# An antibody Fv against Wolbachia ribosomal protein bL17

The target was large ribosomal subunit protein bL17 from Wolbachia sp. subsp. Brugia malayi.

Target sequence: MKHKIKKRKLSRCTEHRLSMLKNLSISLINHEQIITTLPKAKELRPYVEKFITIAKNKNTLHGRRLLLSRLHNNKLVVDKLLNVLASRYQGCKGGYSRVMKFSTRKGDCASMAVIELVNRDVTAKGKVCDKNKEKNEVATKS

Starting Fv, with the heavy chain (HC) and light chain (LC) each numbered sequentially: VH: QVQLVQSGAEVKKPGASVKVSCKAFGYTFTDHAIHWVRQAPGQGLEWVGWIFPDIDITNYAQKFQGRVTMTRDTSISTAYMELSRLRSDDTAVYYCARAAGYFSAFDIWGQGTMVTVSS VL: DIQMTQSPSSVSASVGDRVTIACRASESISNYLNWYQQRPGKAPQLLIYAASRLQSGVPSRFSGSGSGTDFTLTINSLQPEDFATYYCQQTESLPLTFGGGTKLEIK

The two are predicted to dock like this:
């Protein structure tokens, strides 16, 4: 019997959760600070820190392919992981993100949090890490 | 060019309310949190609370809970802070400040609004 | 709540001096520490963020250092325009809190 078949069998709820975590990871890597619910932020933190660890330790073709497969083939996010974040955290042994809890007055959302990268680029908010956008912006000027 | 412009000075009696406005220029208002900080005469800085304009999320320091309301109007890029049941120790300059994100450095400050509460 | 303690509360110095201002947090705040300058009658202005990063437009004579609980702001070669009150601020956790301020007087 194949043990990996059991470990790779995912429920529909598990696939939905993994897709959500991938999308939240992309947003966090791009903006370096996001708001979400406290449970999602706590789940996201170890998930996104694994990508930073891969980028630090496996800055190779295999590492790049692994990151792409896990991040919806988002080349811009993967390039930021490999070229910016891996360097930023080279001397660290984990703890690349933090969660700050806050509450709202709205009754339907009692616990919210900010999750952010430690030593984040404070100018990354609203930034699009898109080299094609910069080229298109220059090309369409005149 | 990026700036925050606040409403003018106010003189109030104890028990009244005051509403201070903070209009944003030169940036996308909904992309940044607005924090409110006050400074009593000759005193230091005290955080009052914050609002994220995009989704109307607020949080207030415990000291002001129940007396402060922070709102915004995204159509005119303006944040508001309303403080009710004013006391003489609420006399201060009230600043709005833009955060670089949600809870980071305050990179743009309004000019301040003096609120004087006198019997 | 995280309490921020600044020292000294005031300092007098001459133009050209090197001045160091200390800020201590009651618990670790990693590098989530900002420094602001407030000139008399003016709003505060950001000098330093993330403990050591210089805000755009701030003269290079200003520098910040530290992590965890102990932080310093250093002004090398003090200038007359540096007469102001300086505040540290933590952004590790809510409520956001400021130090009590250090008033720098130029002799």
């Amino acid at each position: 019997m194949k043990h990996k078949i059991k470990k790779r069998k995912l429920s529909r709820c598990t696939e939905h959760r993994l897709s959500m975590l991938k999308n939240l990871s992309i947003s966090l890597i791009n903006h370096e600070q996001i708001i979400t619910t406290l449970p999602k932020a706590k789940e996201l933190r170890p998930y996104v820190e694994k990508f930073i660890t891969i980028a630090k330790n496996k800055n190779t073709l295999h590492g790049r392919r692994l990151l792409l497969s896990r991040l919806h083939n988002n080349k811009l996010v993967v390039d930021k992981l490999l070229n910016v974040l891996a360097s930023r955290y080279q001397g660290c042994k984990g703890g690349y993100s933090r969660v700050m809890k806050f509450s709202t007055r709205k009754g339907d959302c009692a616990s919210m949090a900010v999750i952010e990268l430690v030593n984040r680029d404070v100018t990354a908010k609203g930034k699009v890490c898109d080299k094609n956008k910069e080229k298109n912006e220059v090309a369409t000027k005149s | 060019q990026v700036q925050l412009v606040q409403s003018g000075a106010e003189v109030k009696k104890p028990g009244a309310s005051v509403k201070v406005s903070c209009k944003a220029f030169g940036y996308t208002f909904t992309d940044h949190a607005i924090h409110w900080v006050r400074q009593a005469p000759g005193q230091g800085l005290e955080w009052v609370g914050w609002i994220f304009p995009d989704i109307d999320i607020t949080n207030y320091a415990q000291k002001f809970q129940g007396r402060v309301t922070m709102t915004r109007d995204t159509s005119i890029s303006t944040a508001y802070m309303e403080l009710s049941r004013l006391r003489s120790d609420d006399t201060a300059v009230y600043y709005c400040a833009r955060a670089a994100g949600y809870f980071s450095a305050f990179d743009i400050w309004g000019q301040g609004t003096m609120v004087t509460v006198s019997s | 709540d995280i309490q921020m303690t600044q020292s000294p509360s005031s300092v007098s110095a001459s133009v050209g001096d090197r001045v160091t201002i200390a800020c201590r947090a009651s618990e670790s705040i990693s590098n989530y520490l900002n420094w602001y300058q407030q000139r008399p009658g003016k709003a505060p202005q950001l000098l330093i963020y993330a403990a050591s990063r210089l805000q755009s437009g701030v003269p290079s004579r200003f520098s910040g250092s530290g992590s965890g609980t102990d932080f310093t702001l250093t002004i090398n070669s003090l200038q007359p325009e540096d007469f102001a009150t300086y505040y540290c601020q933590q952004t590790e956790s809510l409520p956001l809190t400021f130090g009590g301020g250090t008033k720098l007087e130029i002799k």

All structures and binding effects here were computed, and would need experiments to confirm them.

## The loops facing the target's strands

The first mutant changed HC phenylalanine 103 to isoleucine, in CDR-H3. The thing to know about this change was that it strengthened the predicted interaction. The phenylalanine had rested against target Met100, Phe102 and Val114, a hydrophobic patch on the strands. Isoleucine kept Met100 and Val114, while neighbouring HC Tyr102 gained packing and a hydrogen bond with target Lys125. The smaller, branched side chain may have let the loop settle more comfortably. This mutant became the parent sequence.

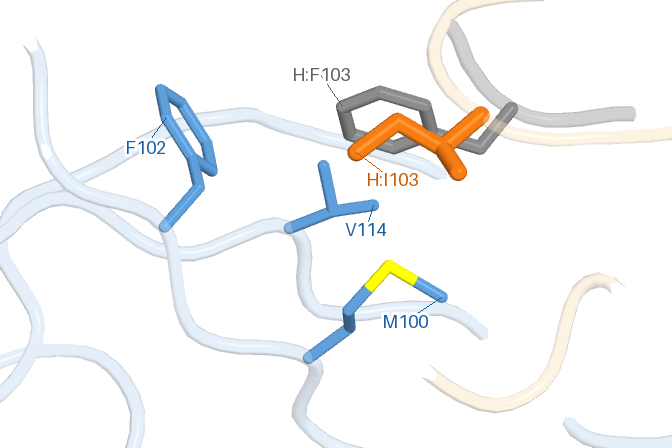
HC phenylalanine 103 (gray) to isoleucine (orange), with target Met100, Phe102 and Val114 in blue. These views use one predicted model apiece and draw its polar contacts as dashes; the text follows the consensus of the predictions, so the two can differ.

The mutant with LC tyrosine 32 to aspartate, in CDR-L1, was predicted to be far less able to bind. The tyrosine had lain against target Arg98 and hydrogen-bonded to both Arg98 and Glu116. The mutant could not be placed reliably, so its contacts were unknown. Losing the ring and bringing a negative charge near Glu116 were both plausible causes. The parent sequence was retained.

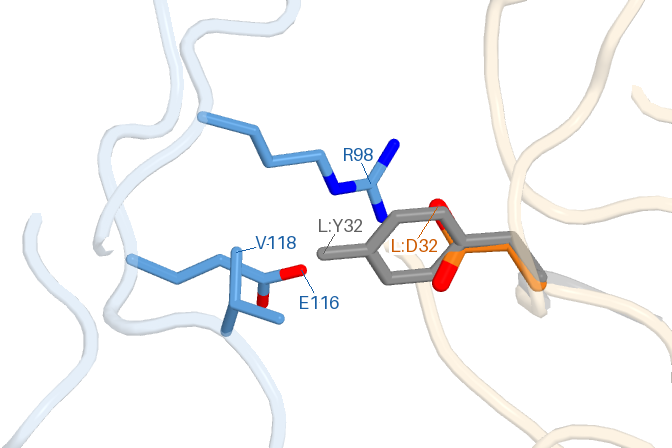
LC tyrosine 32 to aspartate, laid onto the parent's pose beside target Arg98, Glu116 and Val118.

Next came HC phenylalanine 52 to glutamate with HC serine 104 to threonine. Predicted effect: strongly unfavorable for binding. In the parent, HC Phe52 in CDR-H2 had only grazed target Ile35, and HC Ser104 in CDR-H3 had only grazed target Arg120. No dependable complex emerged, and such faint contacts did not explain so large a loss. A charge beside hydrophobic Ile35 might have been costly, but neither change was tested alone. Both were dropped.

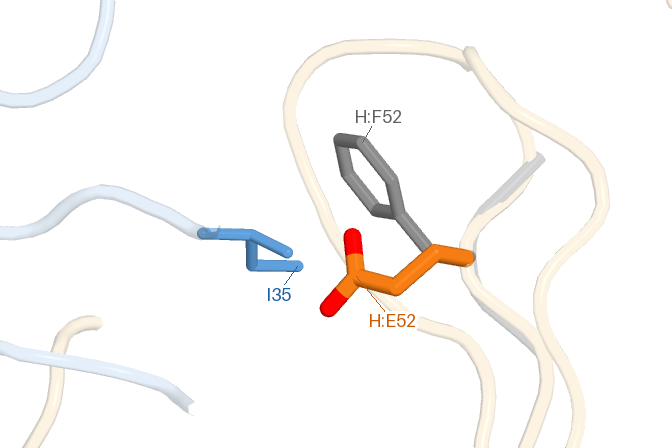
HC phenylalanine 52 to glutamate, laid onto the parent's pose beside target Ile35.

Within CDR-L3, changing LC glutamate 92 to leucine decreased the computed affinity. The glutamate had held target Arg98 through a salt bridge and a backbone hydrogen bond. Leucine made neither and merely brushed target Met100. A new salt bridge between HC Asp56 and target Arg105 apparently did not make up for the looser hold on Arg98, and the change was set aside.

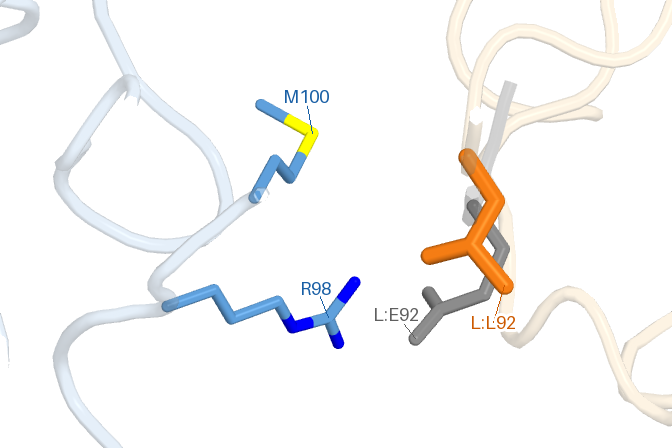
LC glutamate 92 to leucine, with target Arg98 and Met100.

Once HC tyrosine 102 to leucine and HC isoleucine 103 to methionine were introduced together, the modelled interaction weakened sharply. HC Tyr102 had spread across target Gln33, Ile34, Ile35, Val114 and Lys125, hydrogen-bonding to Lys125 and, through its backbone, to Gln33. HC Ile103 had covered target Met100 and Val114. The mutant had no trustworthy pose. Leucine lacks tyrosine's flat ring and hydroxyl, and methionine is more flexible than isoleucine, so either could have unsettled CDR-H3. Neither was kept.

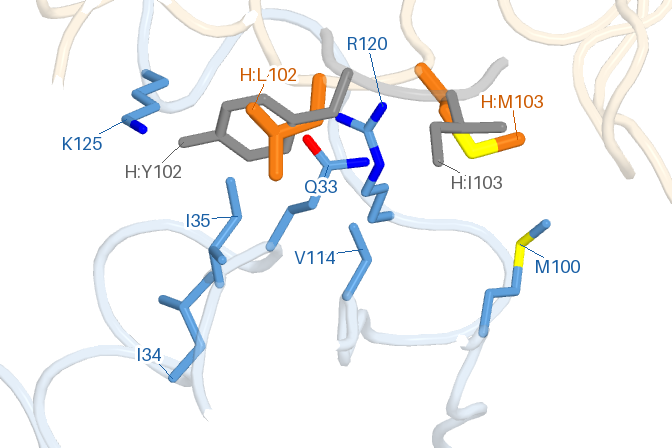
HC tyrosine 102 to leucine and isoleucine 103 to methionine, with target Gln33, Ile34, Ile35, Met100, Val114, Arg120 and Lys125.

## The HC loops and CDR-L3

The main point about HC phenylalanine 52 to valine was that it strengthened the predicted interaction. Valine touched target Ile35 as lightly as phenylalanine had, but nearby HC Ile57 gained packing against target Met112. The benefit may therefore have been indirect, with a compact, uncharged side chain giving CDR-H2 room to adjust. This mutant became the parent sequence, carrying HC Val52 and Ile103.

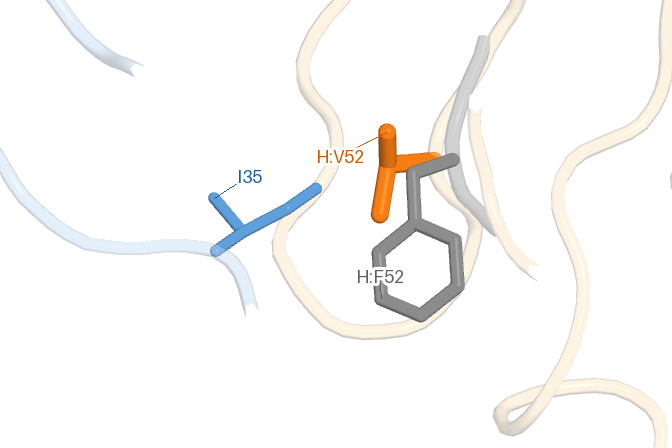
HC phenylalanine 52 to valine, with target Ile35.

The mutant combining HC aspartate 31 to threonine with HC isoleucine 103 to alanine was computed to be much less able to bind. HC Asp31, in CDR-H1, had made only glancing contact with target Lys125 and Gly126, whereas HC Ile103 had sat on target Met100 and Val114. The mutant's position on the target remained uncertain. Alanine was probably too short to cover that patch, although the change at position 31 could also have contributed. The parent sequence stood.

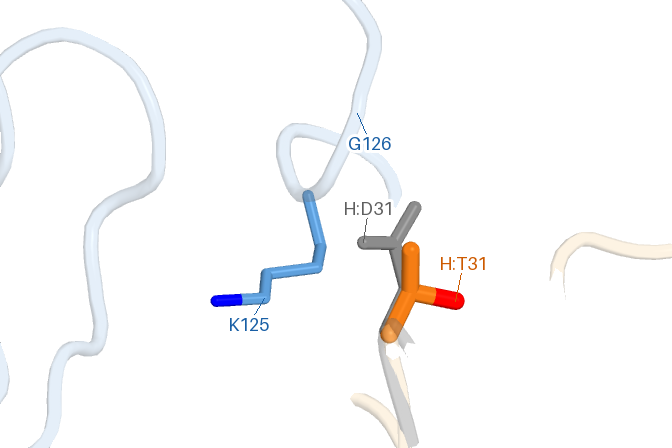
HC aspartate 31 to threonine, laid onto the parent's pose beside target Lys125 and Gly126.

The following mutant paired HC alanine 105 to proline with LC glutamate 92 to tryptophan. Predicted effect: favorable for binding. The alanine, in CDR-H3, had made no consistent target contact, and proline just reached target Val122. Tryptophan gave up the salt bridge to target Arg98 but, unlike the earlier leucine, preserved the backbone hydrogen bond.

Elsewhere, HC Asp31 gained a salt bridge with target Lys125, and HC Asp54 and Ile55 settled against target Val128. HC Asn59 lost its hydrogen bond to the backbone of target Ser103, and HC Tyr102 lost its packing with target Ile34 and its hydrogen bond to Lys125. Proline may have stiffened CDR-H3 and shifted the fit, but the credit could not be divided between the changes. Both were carried into the parent sequence.

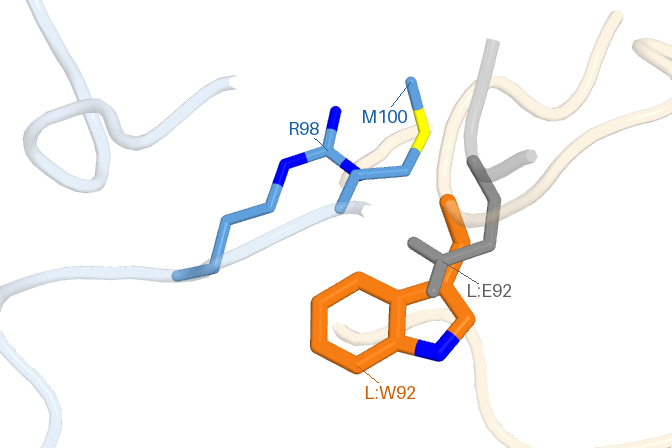
LC glutamate 92 to tryptophan, with target Arg98 and Met100.

Within CDR-H2, changing HC threonine 58 to alanine did not appreciably alter the predicted affinity. The threonine's backbone had hydrogen-bonded to target Ser103, which alanine only skimmed. That bond seemed to contribute little, and the parent sequence kept threonine.

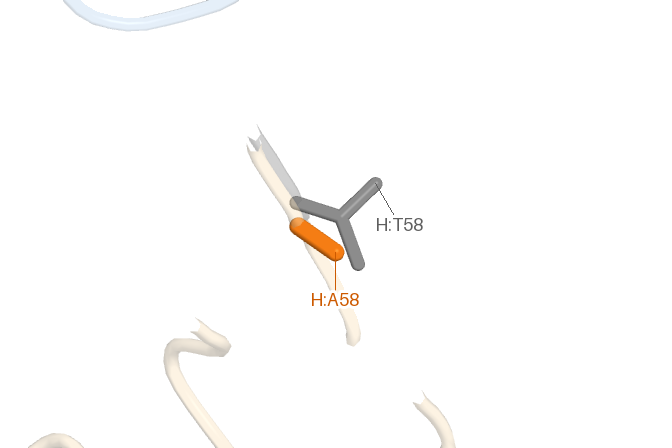
HC threonine 58 to alanine, with no target residue near enough to be drawn.

Once HC alanine 100 to leucine was introduced in CDR-H3, the modelled interaction persisted at about the same strength. The backbone hydrogen bond to target Arg120 survived, and leucine added packing against target Val122. However, LC Arg53 lost its hydrogen bond to the backbone of target Asn119. Gain and loss may have cancelled, and the change was not adopted.

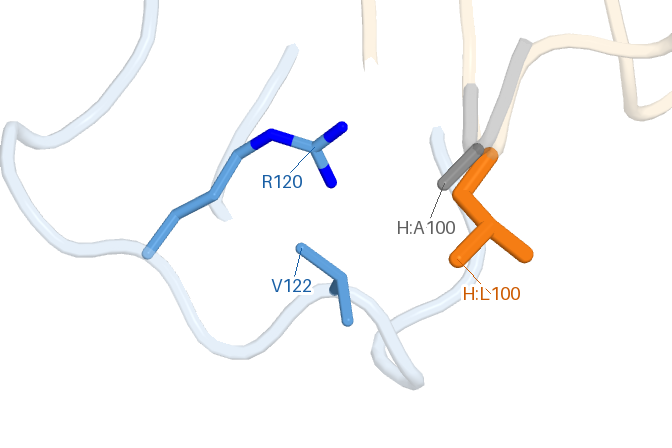
HC alanine 100 to leucine, with target Arg120 and Val122.

## Around target Arg98, Asn119 and Arg120

The thing to note about HC aspartate 54 to asparagine with LC arginine 53 to tyrosine was that the pair left predicted binding about the same. HC Asp54 had leaned on target Val128 and formed a salt bridge with Lys131, whereas asparagine made no lasting contact. In CDR-L2, tyrosine replaced arginine's hydrogen bonds to the backbone of target Asn119 and Arg120 with packing against Asn119. The salt bridge from HC Asp31 to target Lys125 also disappeared, as did the contacts between HC Tyr102 and target Val128. These interactions appeared dispensable, and the parent sequence was unchanged.

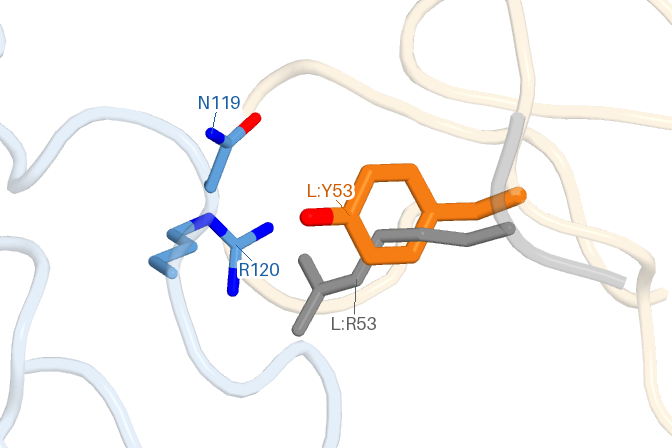
LC arginine 53 to tyrosine, with target Asn119 and Arg120.

The mutant with HC serine 104 to aspartate and LC tryptophan 92 to aspartate was predicted to be about as able to bind as the parent. Both positions kept their backbone hydrogen bonds, to target Arg120 and Arg98 respectively. HC Asp104 added a salt bridge with Arg98 but also lay near target Glu116, so repulsion may have offset the attraction. HC Ile55 gained packing with target Ile35, and HC Tyr102 traded packing with target Val128 for Val114. Neither change was carried forward.

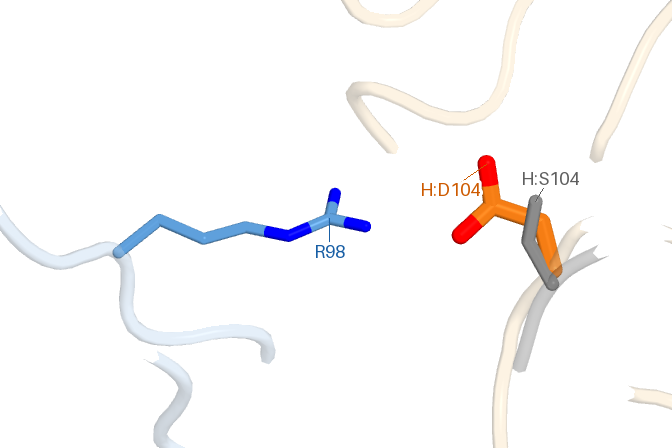
HC serine 104 to aspartate, with target Arg98.

Another mutant joined LC tyrosine 32 to glutamine with LC leucine 94 to valine. Predicted effect: unfavorable for binding. Glutamine still lay against target Arg98 but lost tyrosine's packing and hydrogen bond with Glu116. In CDR-L3, leucine had fitted against target Met100 and Phe102, which the shorter valine scarcely reached. HC Ile57 also lost its packing with Phe102, although HC Tyr102 regained target Ile34. Either change could have accounted for the decline, and both were discarded.

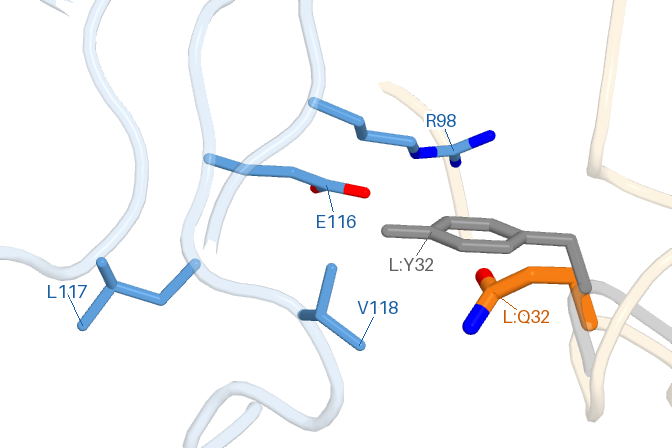
LC tyrosine 32 to glutamine, with target Arg98, Glu116, Leu117 and Val118.

Within CDR-L2, LC arginine 53 to tyrosine on its own left the computed affinity essentially unaltered. Hydrogen bonds to the backbone of target Asn119 and Arg120 again gave way to packing against Asn119, and HC Ile57 picked up target Thr104. This suggested that HC aspartate 54 to asparagine had also been close to neutral in the earlier pair. The parent sequence kept arginine.

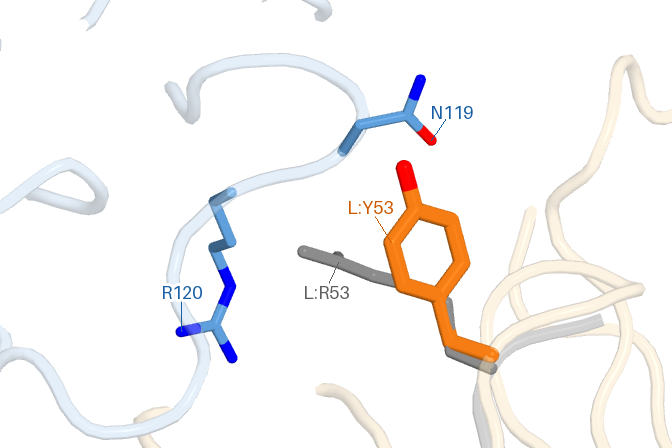
LC arginine 53 to tyrosine, beside target Asn119 and Arg120.

## CDR-H2 and CDR-L3

Once HC aspartate 54 to isoleucine and LC tryptophan 92 to tyrosine were introduced, the predicted interaction stayed about as strong. Isoleucine lost the salt bridge with target Lys131 and met Val128 only lightly, while HC Tyr102 lost its packing and hydrogen bond with Val128. LC Tyr92 retained the backbone hydrogen bond to target Arg98. The contacts around Val128 again seemed to matter little, and the parent sequence was retained.

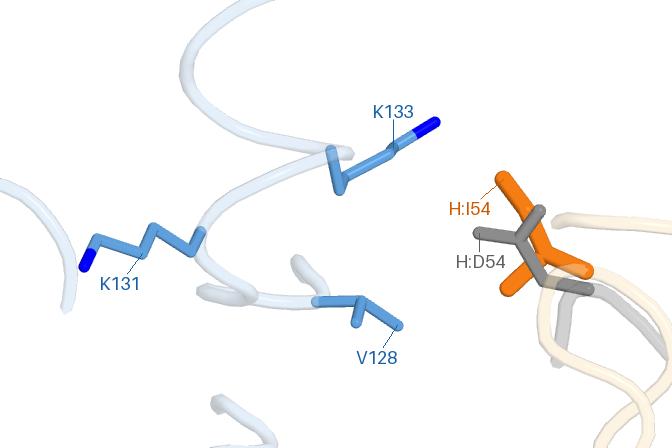
HC aspartate 54 to isoleucine, with target Val128, Lys131 and Lys133.

The point about HC asparagine 59 to glutamate was that it left predicted binding much as it was. Asparagine had hydrogen-bonded to the backbone of target Phe102. Glutamate instead rested against Phe102 and bonded to the backbone of Ser103. This looked like an even exchange along the same strand, and the change was not kept.

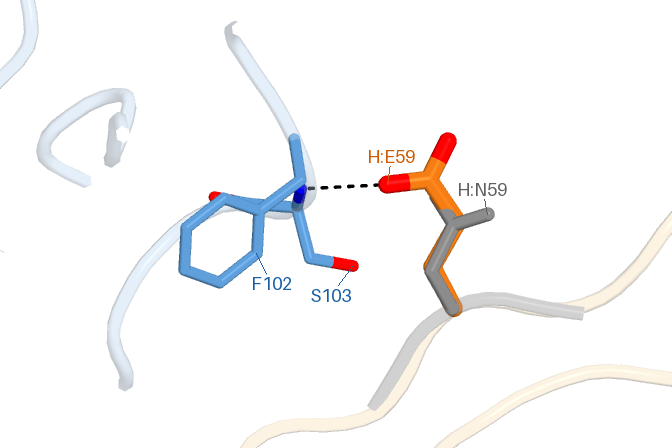
HC asparagine 59 to glutamate, with target Phe102 and Ser103.

## The whole interface

The best design carried HC phenylalanine 52 to valine, HC phenylalanine 103 to isoleucine, HC alanine 105 to proline and LC glutamate 92 to tryptophan. It was predicted to bind far better than the starting Fv, and its interface was modelled with confidence.

Final sequence: VH: QVQLVQSGAEVKKPGASVKVSCKAFGYTFTDHAIHWVRQAPGQGLEWVGWIVPDIDITNYAQKFQGRVTMTRDTSISTAYMELSRLRSDDTAVYYCARAAGYISPFDIWGQGTMVTVSS VL: DIQMTQSPSSVSASVGDRVTIACRASESISNYLNWYQQRPGKAPQLLIYAASRLQSGVPSRFSGSGSGTDFTLTINSLQPEDFATYYCQQTWSLPLTFGGGTKLEIK

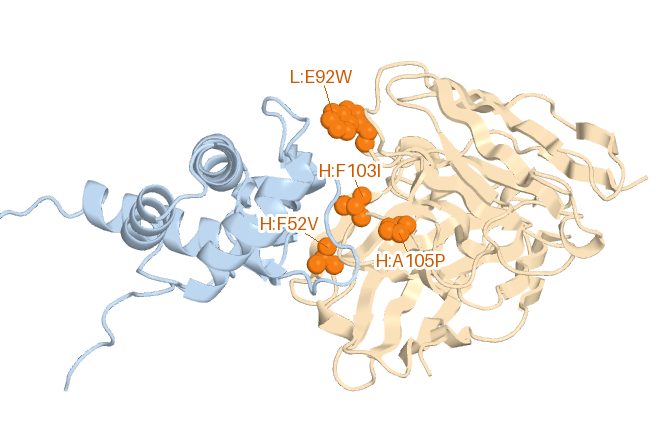
The final complex, with the target in pale blue, the binder in pale orange and the side chains that differ from the start as orange spheres.

The predictions favored hydrophobic cover over target Met100, Phe102 and Val114, supplied by HC Trp50, Ile57 and Ile103 and by LC Leu94. Compact, branched side chains did better than phenylalanine at HC 103 and HC 52. The favored designs also kept tyrosine at HC 102, against target Gln33 and Ile35, and at LC 32, against target Arg98 and Glu116. At LC 92, the backbone hydrogen bond to Arg98 seemed more important than charge: glutamate, tryptophan, aspartate and tyrosine all supported it. Proline at HC 105 was favored together with LC Trp92, while HC 54, 58, 59 and 100 and LC 53 tolerated the replacements tried.

The predictions argued most directly against aspartate at LC 32 and leucine at LC 92. On the weaker evidence of paired changes, they also disfavored removing the ring at HC 102 or LC 32, using alanine or methionine at HC 103, shortening LC Leu94, and combining glutamate at HC 52 with threonine at HC 104.